# Side-chain replacements in a minibinder against human intraflagellar transport protein 25 homolog

The target was human intraflagellar transport protein 25 homolog.

Target sequence: MRKIDLCLSSEGSEVILATSSDEKHPPENIIDGNPETFWTTTGMFPQEFIICFHKHVRIERLVIQSYFVQTLKIEKSTSKEPVDFEQWIEKDLVHTEGQLQNEEIVAHDGSATYLRFIIVSAFDHFASVHSVSAEGTVVSNLSS

Starting binder sequence: MSLREIVRELRIALEEYRFLYRKYEELMSDPNPDEEELEEVERLMREVLEVFQDLLQALVRVNANQ

Predicted starting complex, target first:
């Protein structure tokens, strides 16, 4: 069984909400598979975005590439709608000047239809998210 | 542009944004703000954001060439 990047828009996933957006660096860039694109925040923290897989998945590993993100909370939901999110992962990321953040997380209990990423705080007035990838498997398309 | 130059320019841009942000907050808390000053501060904040985004793009490219 080959594991895939469940977050990719080419795999059917979508960023369905972001609390701020700049037209030149929109939230779709988080999951486009292009390491040179990114989403930047344009407002006060906390900021958040929601990824919809449009199917039921089991996540085994997350990789998040960002800049200036300090405290990151990740919630998940197995509902058909983006509701009933439960706290799943919380991380305090490290910032080293001039280095992109790369956070690899081994995931437990990774059943989800939605992931909600909450940037609780940042090291400055802006933060960026360059990619979110989720290694795992598709469990079912029962909502079809 | 070298990594050192990118980092220096990022610091400058972020310092300018912090200054503009404080001015923005002062204007937004004023019950009768100078609308021309508010527009100018907002314009400058957008310009600094664009500089930050360009520098971040450059940083990504430098890291990709490792």
């Amino acid at each position: 069984m080959r594991k895939i990047d469940l977050c990719l828009s080419s795999e059917g996933s979508e960023v369905i909400l972001a609390t701020s957006s700049d037209e030149k660096h929109p939230p779709e860039n988080i999951i486009d598979g292009n390491p040179e694109t990114f989403w930047t925040t344009t407002g006060m923290f906390p900021q958040e975005f929601i990824i919809c897989f449009h199917k039921h998945v089991r996540i085994e590993r997350l990789v998040i590439q960002s800049y200036f993100v300090q405290t990151l909370k990740i919630e998940k939901s197995t509902s058909k709608e983006p509701v009933d999110f439960e706290q799943w992962i919380e991380k305090d990321l490290v910032h080293t000047e001039g280095q992109l953040q790369n956070e690899e997380i081994v995931a437990h209990d990774g059943s989800a239809t939605y992931l909600r990423f909450i940037i609780v705080s940042a090291f400055d007035h802006f933060a960026s998210v360059h990619s979110v990838s989720a290694e795992g498997t598709v469990v079912s398309n029962l909502s079809s | 542009m070298s990594l050192r130059e990118i980092v220096r320019e990022l610091r400058i841009a972020l310092e300018e944004y912090r200054f503009l942000y404080r001015k923005y907050e002062e204007l937004m808390s004023d019950p009768n703000p100078d609308e021309e000053e508010l527009e100018e501060v907002e314009r400058l904040m957008r310009e600094v954001l664009e500089v930050f985004q360009d520098l971040l793009q450059a940083l990504v490219r430098v890291n990709a060439n490792q």

All structures and all changes in binding were computed, not measured.

## The C-terminal half of helix 2

The first candidate carried L59→M, at a binder leucine that lay against target Y67 and G98. If tested, it was expected to come out slightly ahead of the starting design. The methionine kept both contacts and also reached target L100, so its longer, flexible side chain probably covered this nonpolar patch a little more fully. This candidate became the parent, the design on which further replacements were made.

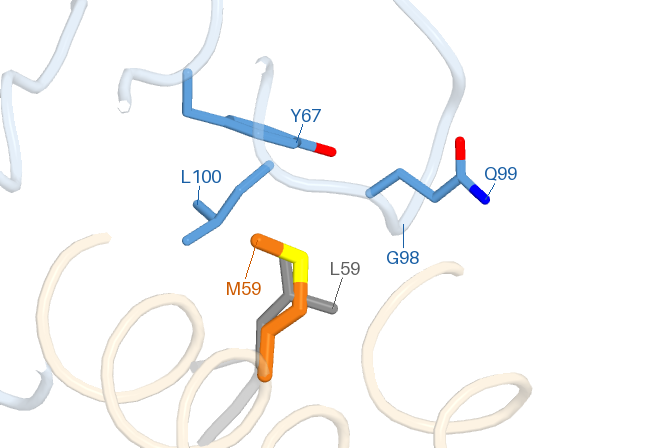
Binder L59→M, with the old side chain in gray, the new one in orange, and target Y67, G98, Q99 and L100 in blue. Throughout, dashed lines are the polar contacts of just the one model drawn; the text goes by what most predictions agree on, which may be fewer bonds.

V60→M changed the neighboring binder valine, which rested on target E36 and L100. When it was applied, binding was predicted to weaken greatly. The methionine added target F38 and H130 to its contacts, but binder Q57 left F38, binder R61 lost its salt bridge to target E36, and binder Y17 left target F126. The longer side chain may have shifted the binder at a cost that new contacts here and elsewhere could not repay. V60 was retained.

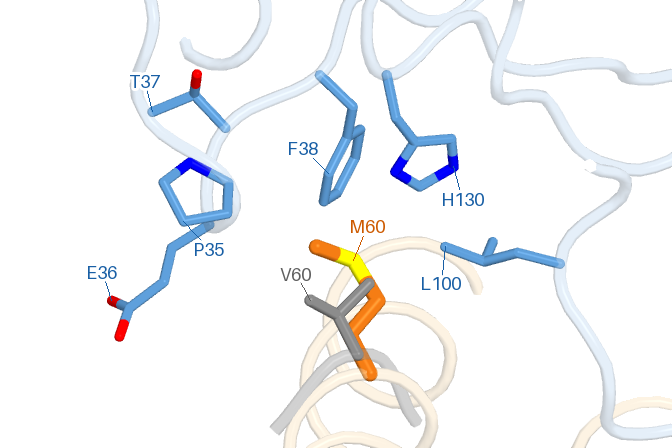
Binder V60→M beside target E36, F38, L100 and H130.

Q53→A replaced a binder glutamine that contacted target H25 and F38 and hydrogen-bonded to target T40. In predicted binding against the parent, the advantage went to the parent by a wide margin. Alanine only grazed H25 and F38, and several helix 1 contacts were rearranged. A methyl group has neither the reach nor the polar end of glutamine, which probably accounted for the loss. The parent was unchanged.

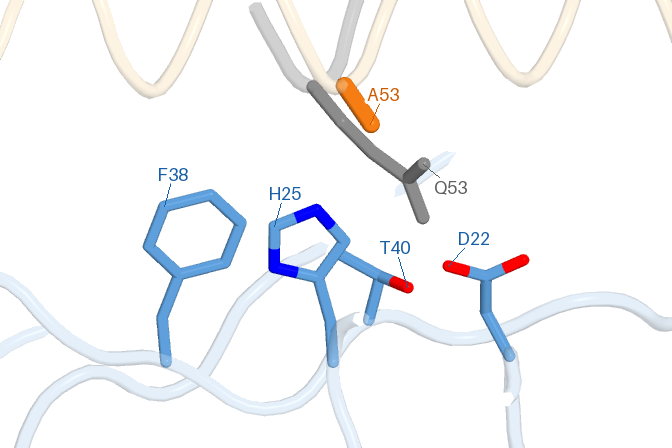
Binder Q53→A beside target D22, H25, F38 and T40.

N63→L, near the binder's C terminus, replaced an asparagine that hydrogen-bonded to the backbone of target G98. With this replacement, the binder was predicted to grip the target better. The leucine made only glancing contact with target G98, Q99 and L100, while binder L56 gained contact with target H130 and binder M59 lost its contact with L100. A nonpolar residue may have let the helix settle more favorably, although such light contacts did not fully explain the gain. L63 joined M59 in the new parent.

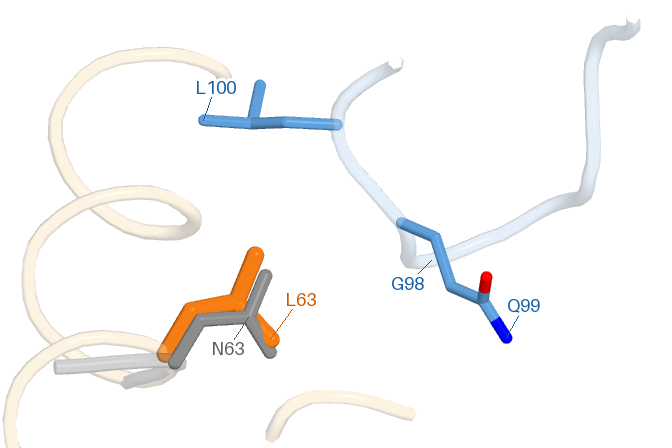
Binder N63→L beside target G98, Q99 and L100.

## The surface around target H125, F126 and T40

Y21→F removed the hydroxyl from a tyrosine in binder helix 1 that leaned on target H125. For this candidate, the computed strength of binding grew slightly. Phenylalanine kept the same contact, suggesting that the ring was sufficient and the hydroxyl dispensable. The contacts gave no further reason for the small gain. F21 was carried forward, giving a parent with Y21→F/L59→M/N63→L.

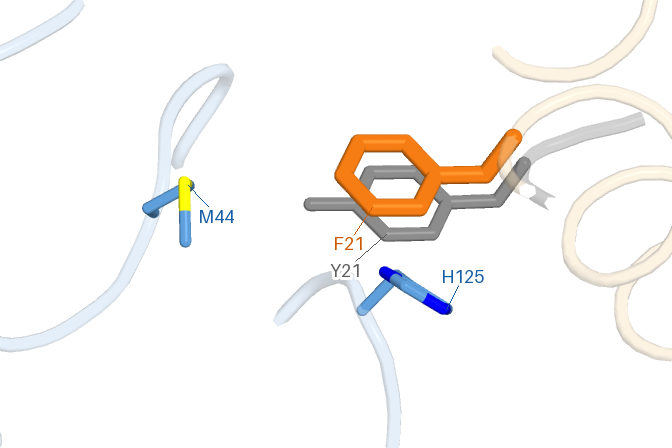
Binder Y21→F beside target M44 and H125.

F52→W enlarged a ring in binder helix 2 that sat against target F68 and F126. Provided the tryptophan was present, the binder's modelled hold on the target stayed about the same. The indole kept both aromatic partners and extended to target T40 and Y67. Binder E50 also formed a salt bridge with target K24, and binder Q53 met target D22. The site appeared to have room for a larger ring, but the extra contacts brought no clear benefit, and F52 was kept.

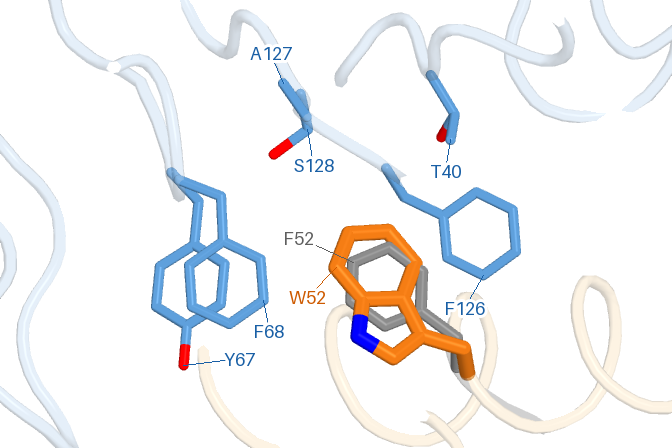
Binder F52→W beside target T40, Y67, F68 and F126.

L49→Q altered a binder leucine that touched target F126. If tested, this candidate was expected to fall behind the parent. Glutamine still touched F126 and added a hydrogen bond to the backbone of target T41, while binder Q57 and V60 lost their packing against target F38 and E36, respectively. An amide must give up bound water to enter an interface, and the new bond probably did not compensate for placing one beside an aromatic ring. The replacement was not adopted.

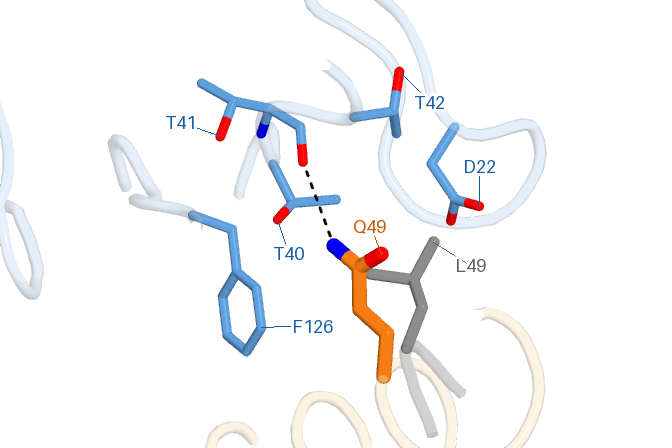
Binder L49→Q beside target T40, T41, T42 and F126.

Q53→T changed the binder glutamine that, in the current parent, lay against target H25 and T40 and hydrogen-bonded to T40. When it was applied, the predicted association with the target weakened. Threonine contacted target H25 and F38 and hydrogen-bonded to H25, but no longer reached T40. Binder Q57 and V60 again lost their packing against target F38 and E36. As with alanine, the side chain seemed too short, and a hydrogen bond to another partner was apparently no substitute. Q53 stayed.

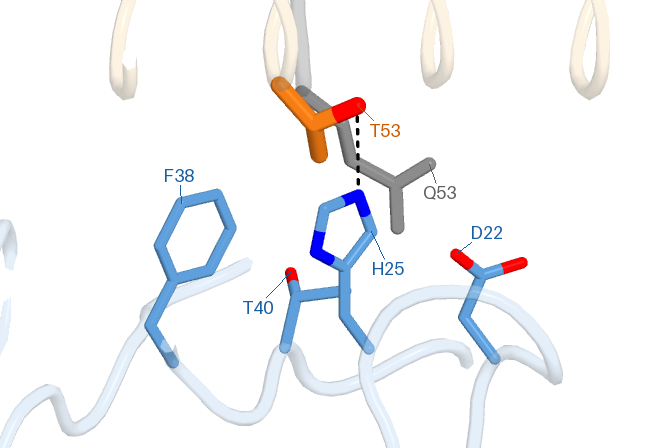
Binder Q53→T beside target D22, H25, F38 and T40.

F52→Y added a hydroxyl to the binder ring that contacted target F68 and F126. Between this candidate and the parent, the predicted binding advantage lay with the parent. Tyrosine kept both aromatic contacts, and the salt bridge from binder E50 to target K24 appeared. However, binder Q53 lost its hydrogen bond to target T40, and binder R61 lost its salt bridge to target E36. Because the larger tryptophan had been tolerated, the position and polarity of the hydroxyl were likelier causes than bulk alone. The parent kept F52.

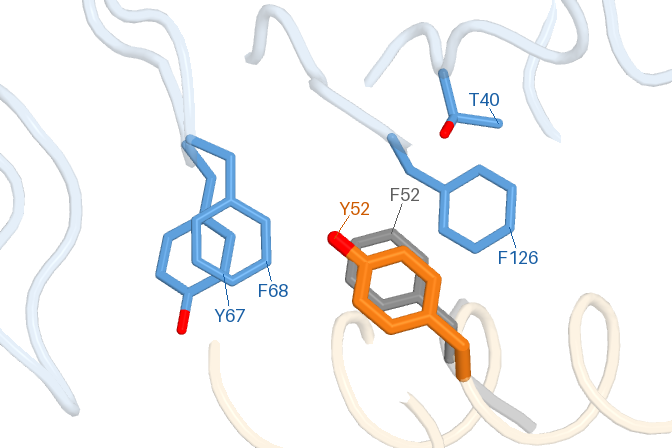
Binder F52→Y beside target T40, Y67, F68 and F126.

## Helix 1 and the polar contacts of both helices

L14→N replaced a binder leucine nestled among target F68, D124 and F126. With asparagine there, the binder was predicted to grip the target far worse. The new residue still met F68 and D124 but lost F126, and binder Q53, L56 and V60 lost packing against target T40, H130 and L100, respectively. A small polar amide was probably a poor match for the aromatic rings, and the disturbance seemed to spread to helix 2. L14 was retained.

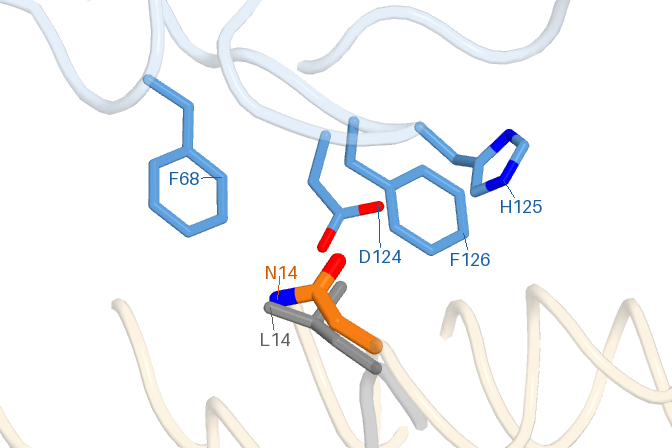
Binder L14→N beside target F68, D124, H125 and F126.

R11→K exchanged a binder arginine that formed a salt bridge with target E97. For this candidate, the predicted strength of binding persisted at about the parent's level. Lysine made the same salt bridge, and another appeared between binder R46 and target D22. The position seemed to accept either long, positively charged side chain. With no clear gain, the parent kept R11.

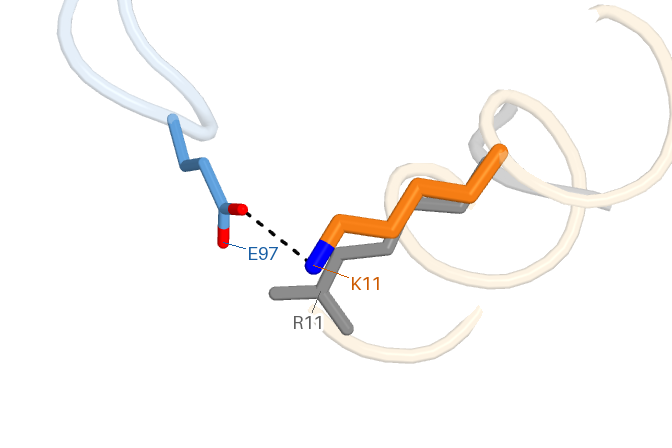
Binder R11→K beside target E97.

Q53→A was then made in the current parent, which had acquired L63 and F21 since that replacement was first examined. Here the binder glutamine contacted target H25 and T40, with a hydrogen bond to the latter. Provided alanine was present, the binder's hold was expected to loosen. Alanine contacted target H25 and F38 but not T40, and new contacts from binder L49 to target D22 and binder E50 to target K24 did not make up the difference. The penalty was milder than before, but every replacement at this position pointed to the value of reaching T40. The parent was unchanged.

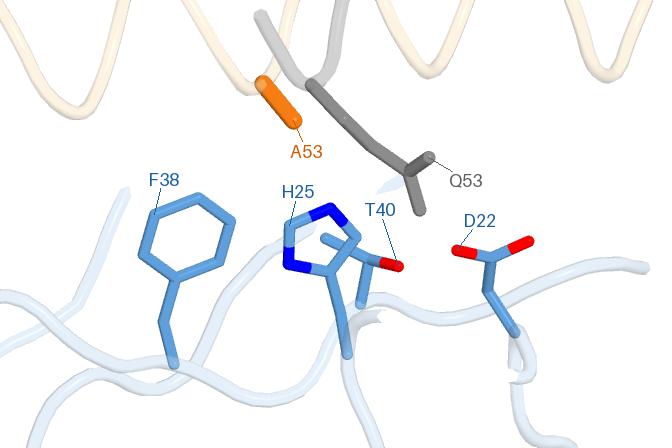
Binder Q53→A with target D22, H25, F38 and T40.

Y17→W enlarged a binder tyrosine that rested against target H125 and F126. If tested, the candidate was expected to come out far behind the parent. Tryptophan kept both partners, but binder F21, a helical turn away, lost contact with H125. Binder Q53 and V60 also lost packing against target T40 and L100, respectively. The bulkier ring may have kept its own contacts only by displacing other parts of the binder. It was not carried forward.

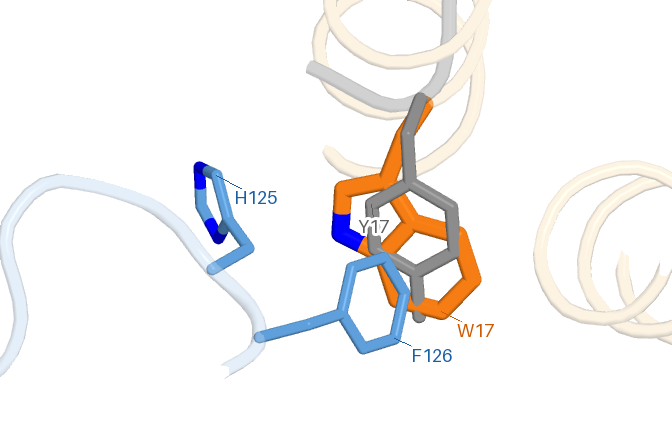
Binder Y17→W beside target H125 and F126.

Y17→V put a small, branched side chain in place of the same binder tyrosine at target H125 and F126. When it was applied, binding was predicted to weaken sharply. The binder could not be placed reliably on the target, so no new contacts could be assigned. Valine lacks the reach of an aromatic ring and is not especially favorable in a helix. Together with the tryptophan result, this suggested a site closely matched to tyrosine's size and shape. Y17 remained.

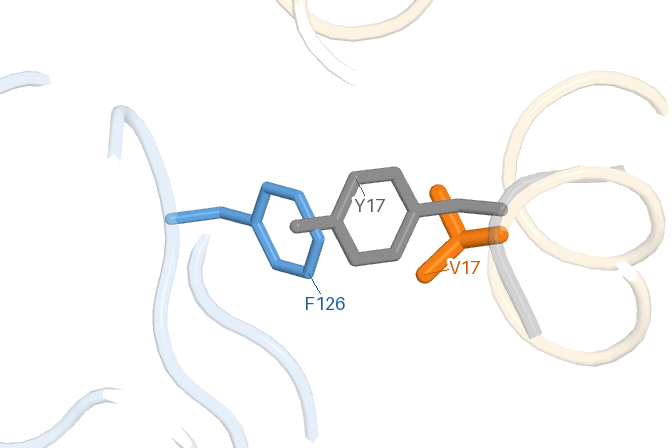
Binder Y17→V beside target F126, with the old binder superimposed on the new pose.

## The patch at target Y67 and G98

M59→Q replaced the binder methionine that lay against target Y67 and G98 with a polar residue of similar length. In the comparison of predicted binding, the parent held a large advantage. The modelled complex was too uncertain for its contacts to be interpreted. Since both leucine and methionine had been accommodated, the loss of nonpolar character was a plausible cause. M59 was kept.

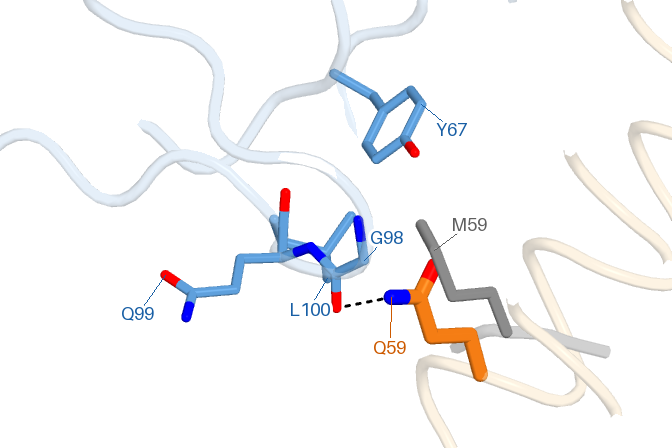
Binder M59→Q beside target Y67, G98, Q99 and L100.

M59→Y introduced an aromatic ring where the binder methionine met target Y67 and G98. With tyrosine there, the binder was predicted to grip the target far worse. Again, no dependable arrangement of the complex emerged. A rigid, hydroxyl-bearing ring may have fitted poorly so close to the target backbone at G98, consistent with a preference for an aliphatic side chain. The parent stood.

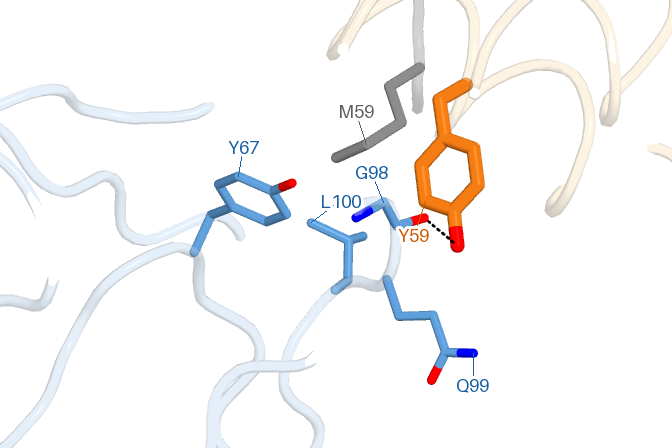
Binder M59→Y beside target Y67, G98, Q99 and L100.

## The whole interface

The best design carried Y21→F/L59→M/N63→L. It was predicted to bind far better than the starting design, and its interface was modelled with confidence.

Final binder sequence: MSLREIVRELRIALEEYRFLFRKYEELMSDPNPDEEELEEVERLMREVLEVFQDLLQAMVRVLANQ

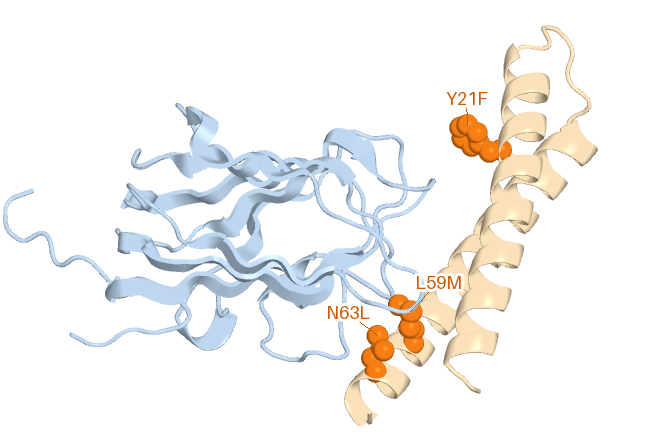
The final complex, with the target in pale blue, the binder in pale orange, and the replaced binder side chains F21, M59 and L63 as orange spheres.

The predictions favored a binder that covered target F68, H125 and F126 with well-fitted nonpolar and aromatic side chains: leucine at binder positions 14 and 49, tyrosine at 17, phenylalanine by a small margin at 21, and phenylalanine or tryptophan at 52. Toward target Y67, G98 and L100, they favored methionine slightly over leucine at binder position 59, the compact valine at 60, and leucine over asparagine at the lightly contacting position 63.

Among polar contacts, the predictions favored glutamine at binder position 53, long enough to hydrogen-bond to target T40, and accepted arginine or lysine at position 11 opposite target E97. Binder L3, V7, L56 and Q57 also lined the interface, and binder R18 and R61 formed salt bridges with target D124 and E36, respectively, but none of these was varied.

The predictions disfavored amides at binder positions 14, 49 and 59, tyrosine at 52 or 59, shorter side chains at 53, methionine at 60, and either tryptophan or valine at 17. An added local contact often came with lost contacts elsewhere, so a replacement was best judged across both helices.